Student: Which surface of the target does this nanobody cover? The target is a polymerase beta nucleotidyltransferase domain-containing protein from unclassified Bdellovibrionales, possibly just one domain of it.

Target: MKTIYLNDAQKKIVLEILTRHFPNQKYFIFGSRATGKKLKPFSDLDIAIQSTTRLNDPSLAKASEDFSASDLPFKVDLVDLDSISPEFISNIKSDLILLTETTPTNPSR

Starting nanobody: QVQLVESGGGLVQAGGSLRLSCAASGYTGSILWRGWFRQAPGKEREGVAAMSRRRDEILYADSVKGRFTISRDKGKNTVYLQMDSLKPEDTATYYCAAKLPRSRREAFSQWGQGTQVTVSS

Predicted complex (target, then binder):
Amino acid sequence: MKTIYLNDAQKKIVLEILTRHFPNQKYFIFGSRATGKKLKPFSDLDIAIQSTTRLNDPSLAKASEDFSASDLPFKVDLVDLDSISPEFISNIKSDLILLTETTPTNPSR
Amino acid sequence: QVQLVESGGGLVQAGGSLRLSCAASGYTGSILWRGWFRQAPGKEREGVAAMSRRRDEILYADSVKGRFTISRDKGKNTVYLQMDSLKPEDTATYYCAAKLPRSRREAFSQWGQGTQVTVSS
Repeated sequence: MKTIYLNDAQKKIVLEILTRHFPNQKYFIFGSRATGKKLKPFSDLDIAIQSTTRLNDPSLAKASEDFSASDLPFKVDLVDLDSISPEFISNIKSDLILLTETTPTNPSR
Repeated sequence: QVQLVESGGGLVQAGGSLRLSCAASGYTGSILWRGWFRQAPGKEREGVAAMSRRRDEILYADSVKGRFTISRDKGKNTVYLQMDSLKPEDTATYYCAAKLPRSRREAFSQWGQGTQVTVSS
């Protein structure tokens, strides 16, 4: 099972916000906190959200406000997996790590 | 409203030490994180160290780990950055910054004026 580069407290905050705004959806980590490459303590957290239902405009902006107000020391970037280009998807798909309560964490160095 | 004031910058020779202070005033109880960022001319601003209100979470950039120590006073109004074993590449303007609960576009939204640290070889 691939690990994500967050500590347990950070993962808990992230899941709390995601499940509040995007209930019953899948969430994936990608970027430096998924790969560990060029990871810095203040690196952004990149999250892709896969919607299973057609919503009229899921409010990524409201979730981003909650992330900004949270006890996370880095920016969280959200993308809707269904609205990005196929080229973008192909570039990140091997790096996607499903984020659940059981996803192992590596608090990094 | 929160205001941050840095002090303690200066000119020091390589291998030397400096201690930066960041005093906070205003609604300081709302602060979630306080930290230090730095920017050298022509470079992007980078995070150096940060401390949460919970004392068991401290972050350091890899380039300063083991040399810099972030701490706070008992009253929690002042955060310090002890900088030891200074190198010329540590030369930069150092900014105190705070994360508040309603930050919009950036994780850290409140910034001090900056204090210059110059490390000569």

Tutor: Mainly the stretch from Glu65 to Lys75, where a helix runs into a loop, along with nearby Phe42. Numbering is sequential along each chain, not an antibody scheme. Every structure and effect here is judged by computer prediction, with nothing measured in a lab. Each trial substitutes binder residues in the template, the best design so far.

Student: What happens with Pro101→Leu and Arg102→Gly in CDR3?

Tutor: The pair is predicted to be damaging. Both original residues only graze the target near Ala69, and the variant has no reliable placement. Trading rigid proline away while adding flexible glycine may loosen the loop.

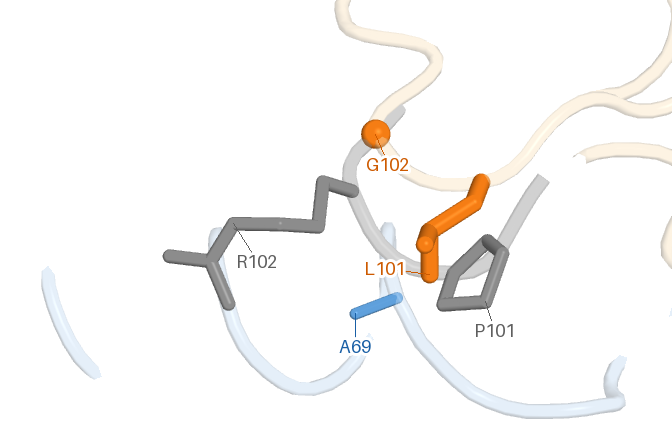
Pro101→Leu and Arg102→Gly near target Ala69, with old side chains gray, new ones orange and target residues blue. Only one of the repeated predictions is pictured each time, with dashes for its possible hydrogen bonds; the discussion ignores those that don't recur across predictions.

Student: And Leu32→Met and Trp33→Leu in CDR1, with Pro101→Thr?

Tutor: This trial is also predicted to be damaging. Trp33 hydrogen-bonds to target Asp71 and rests against Pro73. Leucine lacks its ring and hydrogen-bond donor, a plausible cause, but there are other substitutions and no dependable pose to inspect.

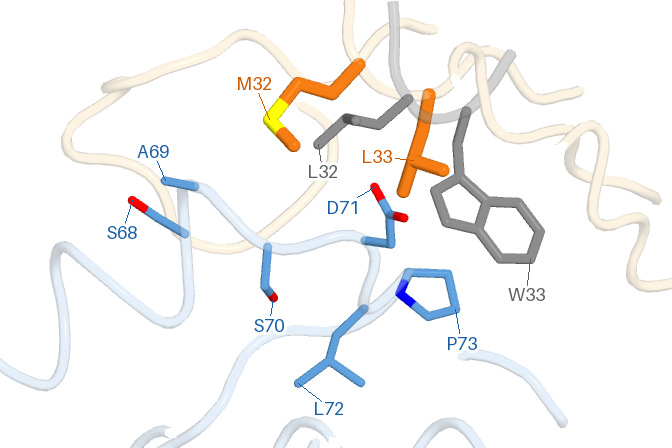
Trp33→Leu and Leu32→Met beside target Ser68 through Pro73.

Student: What about Arg54→Lys in CDR2 with Lys99→Arg in CDR3?

Tutor: They are predicted to be advantageous and enter the template. Lys99 donates hydrogen bonds to the backbone of target Ser68, Ser70 and Leu72. Arginine keeps these, adds the Phe67 backbone and leans on Pro73. Its broad, positive tip plausibly suits the carbonyls exposed where a helix ends. Lys54 makes no lasting contact here, though neither substitution is tested alone.

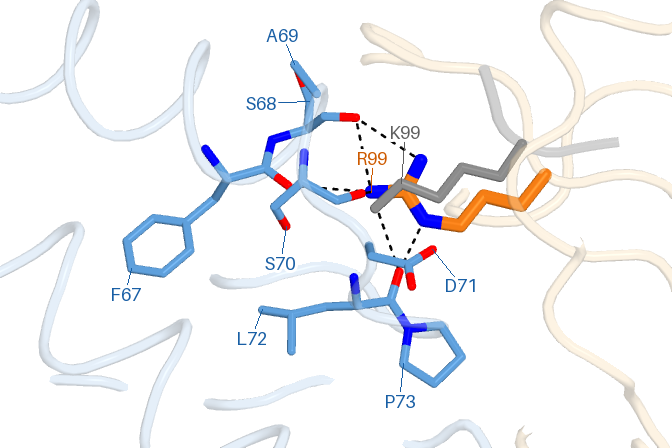
Lys99→Arg beside target Phe67 through Pro73.

Student: Suppose we combine Arg99→Lys, Pro101→Ile and Arg102→Tyr?

Tutor: That is predicted to be severely damaging, with no trustworthy pose. It removes arginine from the backbone site and proline from against target Ala69, but the blame cannot be divided.

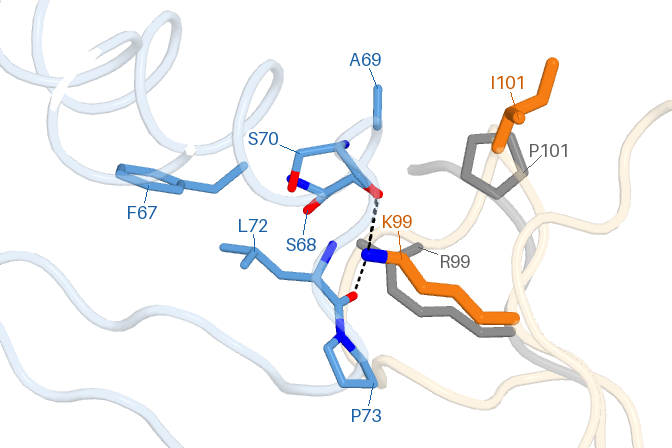
Arg99→Lys and Pro101→Ile near target Phe67, Ser68, Ala69 and Leu72.

Student: And Arg102→Tyr by itself?

Tutor: Alone, it is predicted to be advantageous, so Tyr102 joins the template. The backbone hydrogen bond to target Ser68 persists, while the ring now lies against Glu65 and Ala69, probably covering the helix better than flexible arginine. Tyrosine is therefore an unlikely culprit in the previous trial.

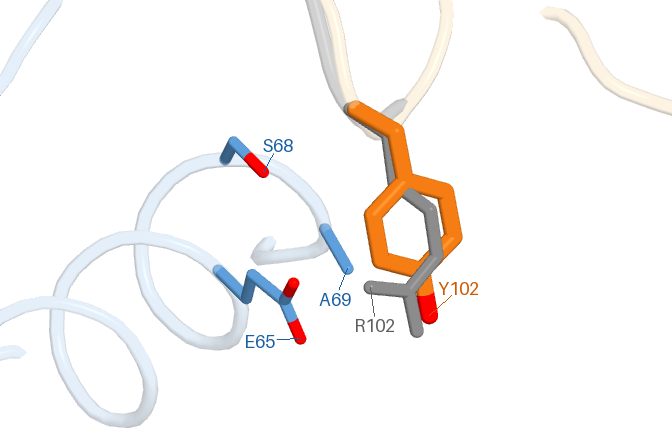
Arg102→Tyr beside target Glu65, Ser68 and Ala69.

Student: How do Leu32→Phe and Arg99→Lys fare?

Tutor: Together they are predicted to be very damaging, and the binder cannot be placed with confidence. Leu32 skims target Ser68 through Asp71, where a ring might crowd the loop. Losing Arg99 may also matter, although the starting design docks with lysine there.

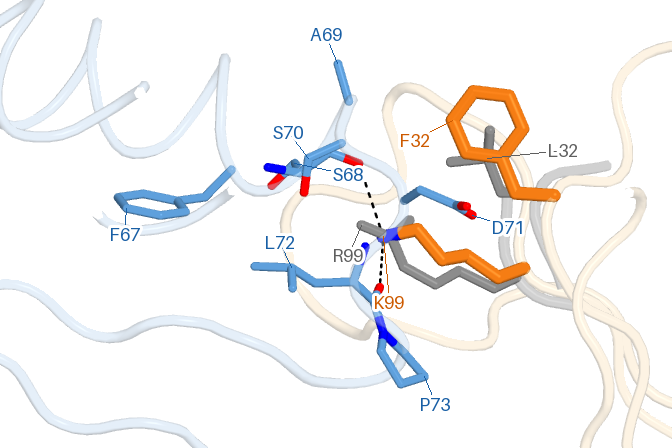
Arg99→Lys and Leu32→Phe beside target Phe67 through Pro73.

Student: What about Trp33→Gly with Arg99→Thr?

Tutor: The trial is predicted to be severely damaging, again without a credible pose. Glycine has no side chain to meet target Asp71 and Pro73, and threonine is probably too short to reach the carbonyls that Arg99 holds.

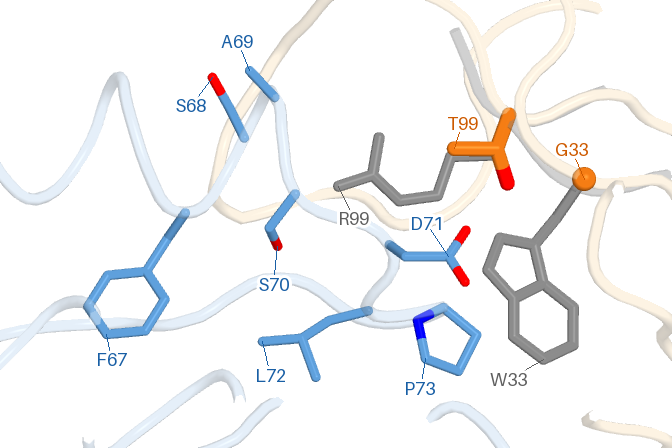
Arg99→Thr and Trp33→Gly near target Phe67 through Pro73, with the variant laid onto the earlier pose.

Student: Next, Tyr102→Leu and Arg105→Asp?

Tutor: These are predicted to be strongly damaging. Leucine keeps the contact with target Glu65 and the backbone bond to Ser68, but loses Ala69. Position 105 only brushes Lys75 either way. Reduced helix coverage could contribute, as could the charge reversal, since the target stretch carries acidic residues.

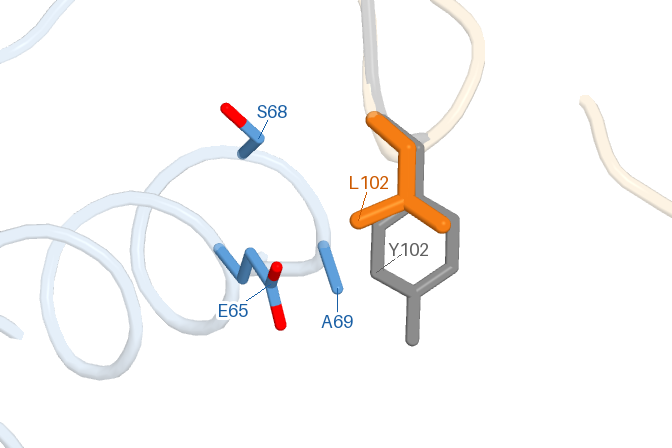
Tyr102→Leu beside target Glu65, Ser68 and Ala69.

Student: What does Pro101→Met do alone?

Tutor: It is predicted to be highly damaging. Both residues sit against target Ala69, so the contacts don't explain it. Proline may hold CDR3 in shape, which would fit the setbacks in the earlier trials replacing it.

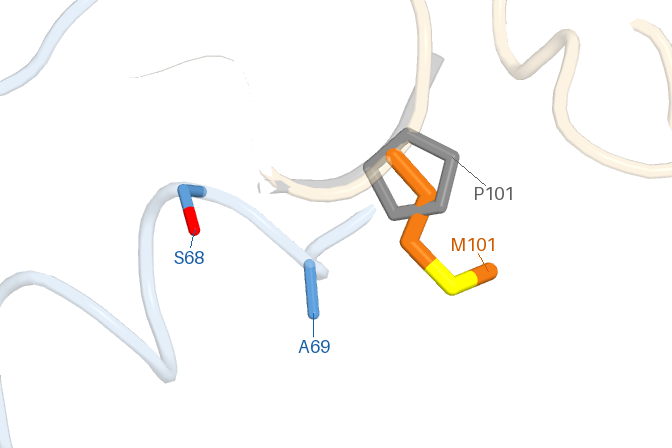
Pro101→Met beside target Ser68 and Ala69.

Student: And Leu32→Lys?

Tutor: That substitution is predicted to be severely damaging. Lysine goes beyond leucine's light touch, forming a salt bridge with target Asp71 and a hydrogen bond to the Ala69 backbone. However, Trp33 loses its bond to the Asp71 side chain. Lysine may compete for that partner, and shedding water from a charge is costly, so a new salt bridge need not help.

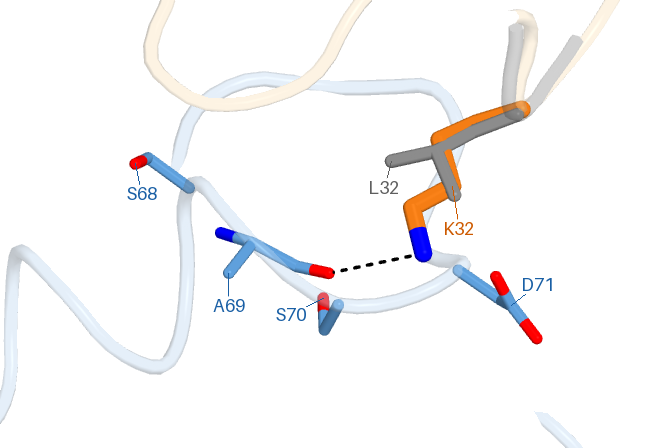
Leu32→Lys beside target Ser68, Ala69, Ser70 and Asp71.

Student: What about Ser103→Pro in CDR3?

Tutor: It is predicted to be very damaging, leaving the pose uncertain. Ser103 has only a faint contact with target Ser68. Proline restricts the backbone and removes its amide hydrogen, so it may distort this part of the loop.

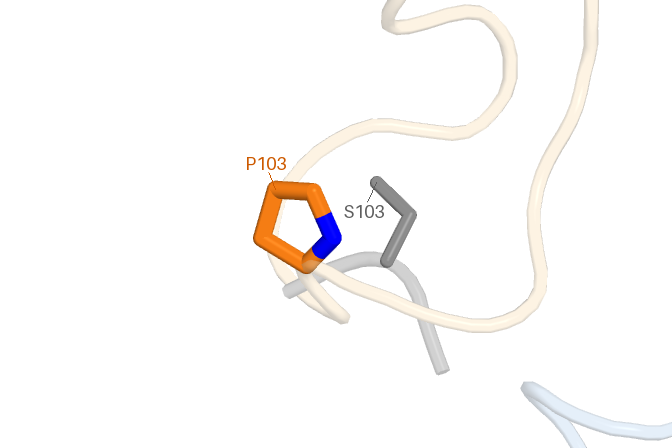
Ser103→Pro, with no target residue close enough to be drawn.

Student: How about Arg53→Leu and Arg55→Ser in CDR2, with Leu100→Pro in CDR3?

Tutor: The combination is predicted to be advantageous and becomes the template. Neither arginine holds a steady contact, whereas Ser55 hydrogen-bonds to target Asp71, as binder Ser52 now does too. Leu53 stays clear of the target, and position 100 still just grazes Ser68. Trp33 trades its bond to the Asp71 backbone for contact with Leu72, and Phe108 regains Pro73, while Arg99 stops nestling against Leu72 and Pro73. Small hydroxyl groups seem to suit Asp71, but no single substitution can take the credit.

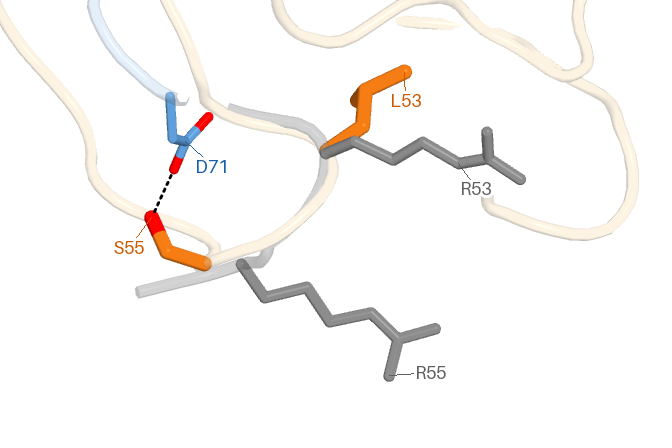
Arg55→Ser and Arg53→Leu with target Asp71, the old binder laid onto the new pose.

Student: And Ser103→Val with Arg105→Lys?

Tutor: These are predicted to be tolerated, with little change, so the template stays. Valine settles against target Ser68 and Lys75, and binder Arg104 gains a backbone bond to Lys75, which position 105 still only brushes. Meanwhile, Tyr102 loses its helix contacts and binder Glu57 approaches the like-charged Asp71. Gains and losses may cancel.

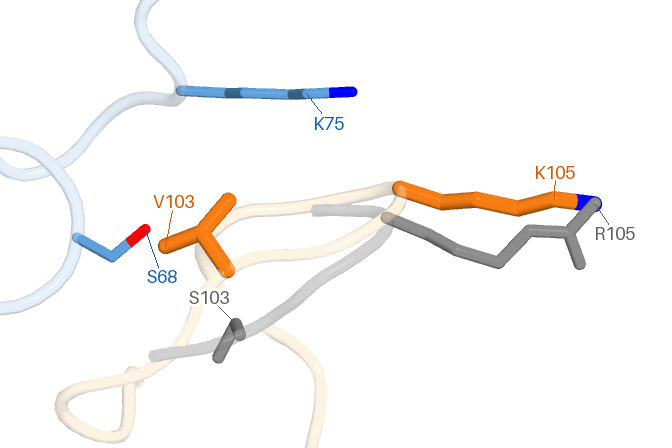
Ser103→Val and Arg105→Lys near target Ser68 and Lys75.

Student: What follows from Ala50→Val, Ser52→Thr and Arg104→Ala?

Tutor: The set is predicted to be severely damaging, and no reliable pose emerges. In the template, Ala50 meets target Phe42, Ser52 bonds to Asp71 and Arg104 skims Lys75. Branched side chains might crowd the two CDR2 sites, but the substitutions are not separated.

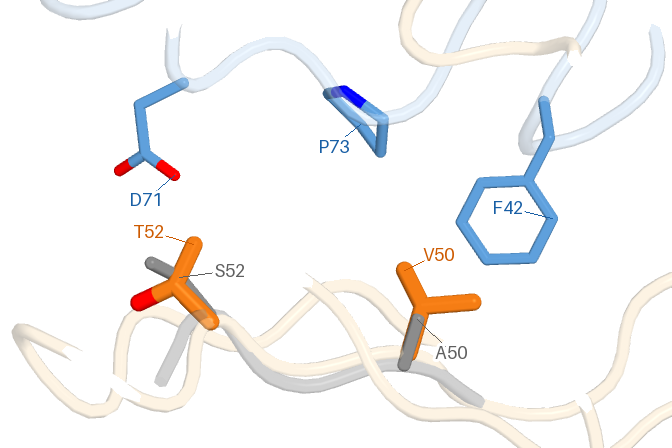
Ala50→Val and Ser52→Thr near target Phe42, Asp71 and Pro73, with the variant laid onto the earlier pose.

Student: What about Glu57→Tyr in CDR2?

Tutor: It is predicted to be damaging. Either residue hydrogen-bonds to target Asn7, and contact with Leu72 merely shifts from Trp33 to Arg99. The contacts offer no clear reason.

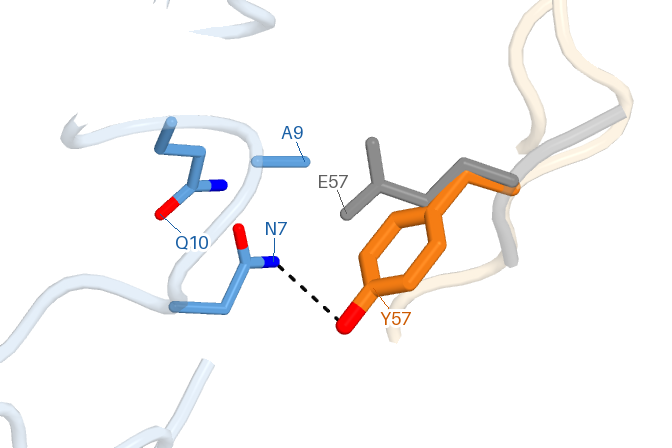
Glu57→Tyr near target Asn7, Ala9 and Gln10.

Student: And Tyr102→Gly with Ala107→Thr?

Tutor: This pair is predicted to be strongly damaging. Glycine keeps the backbone bond to target Ser68 but uncovers Glu65 and Ala69. Threonine retains alanine's contact with Phe74 and adds Pro73 and a bond to the Lys75 backbone. Yet Phe108 loses Pro73, and binder Glu44 loses its salt bridge with Lys40. The missing ring, crowding by threonine, or both could be responsible.

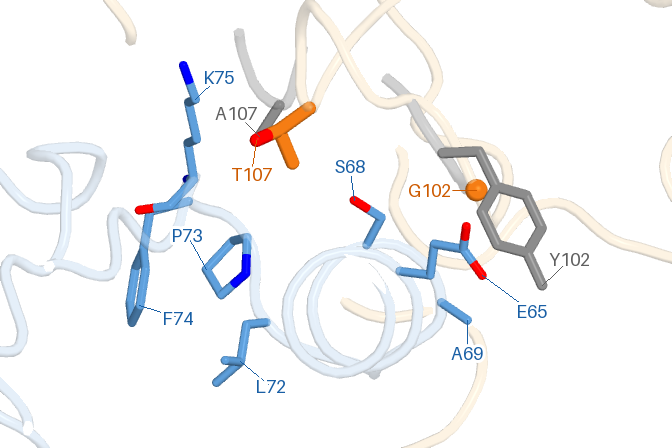
Tyr102→Gly and Ala107→Thr near target Glu65, Ala69, Pro73, Phe74 and Lys75.

Student: What does Phe108→Leu in CDR3 do?

Tutor: It is predicted to be highly damaging. Phenylalanine sits against target Phe42 and Pro73, while leucine holds neither. Binder Phe37 also loses Phe42, and the Glu44 salt bridge and Tyr102 backbone bond disappear. Hydrophobicity alone seems insufficient without the ring's reach and flat face.

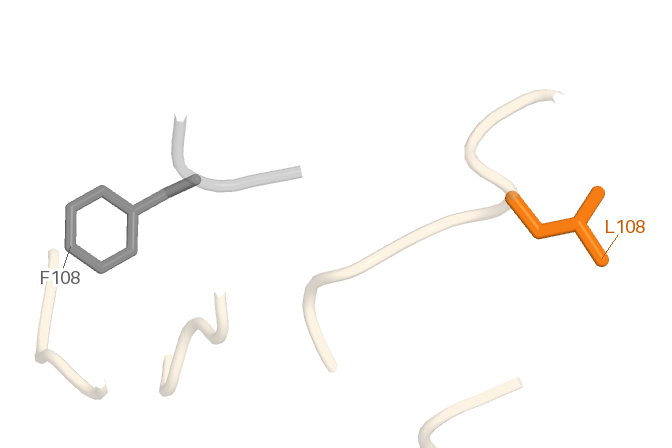
Phe108→Leu, with the old binder laid onto the new pose and no target residue close enough to be drawn.

Student: And Phe108→Lys?

Tutor: That too is predicted to be severely damaging, with no convincing pose. It removes the same ring and would put a charge beside nonpolar target Phe42 and Pro73, supporting the same inference.

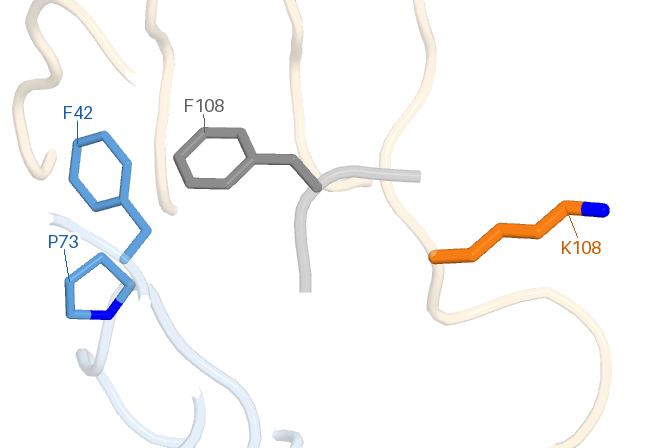
Phe108→Lys near target Phe42 and Pro73, with the variant laid onto the earlier pose.

Student: Which design comes out best overall?

Tutor: The one carrying Arg53→Leu, Arg54→Lys, Arg55→Ser, Lys99→Arg, Leu100→Pro and Arg102→Tyr. It is predicted to be far better than the start, although its modelled interface is only moderately confident.

Final nanobody: QVQLVESGGGLVQAGGSLRLSCAASGYTGSILWRGWFRQAPGKEREGVAAMSLKSDEILYADSVKGRFTISRDKGKNTVYLQMDSLKPEDTATYYCAARPPYSRREAFSQWGQGTQVTVSS

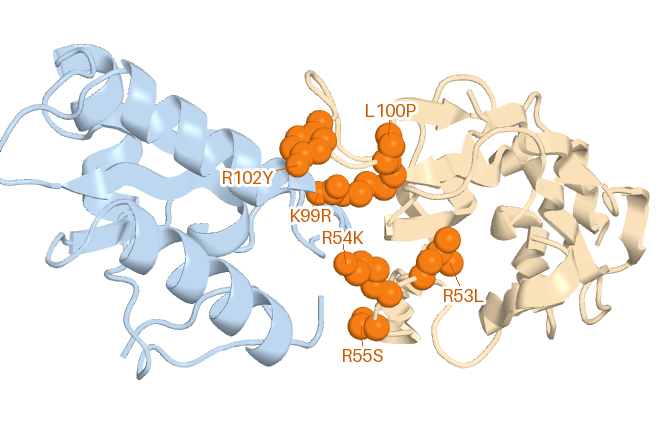
The whole final complex, with the target pale blue, the binder pale orange and side chains that differ from the start as orange spheres.

Student: So what does this target want from a binder?

Tutor: The predictions favor nonpolar cover for target Phe42 and Pro73, especially the ring of binder Phe108, alongside Phe37, Ala50 and Leu59, with Ala107 on target Phe74. At the helix end, they favor Arg99 donating hydrogen bonds to the backbone, Tyr102 lying across target Glu65 and Ala69, and Pro101, probably for loop shape. Target Asp71 appears best served by neutral donors: Trp33, Ser52 and Ser55. Around the rim, binder Glu44, Glu57 and Asp62 pair with target Lys40, Asn7 and Arg109.

They disfavor lysine at 32, tyrosine at 57, proline at 103, and replacing Pro101 or Phe108. Shrinking Trp33, Arg99 or Tyr102 also looks risky, though that evidence comes from combined substitutions. An added contact deserves caution whenever it displaces an existing one.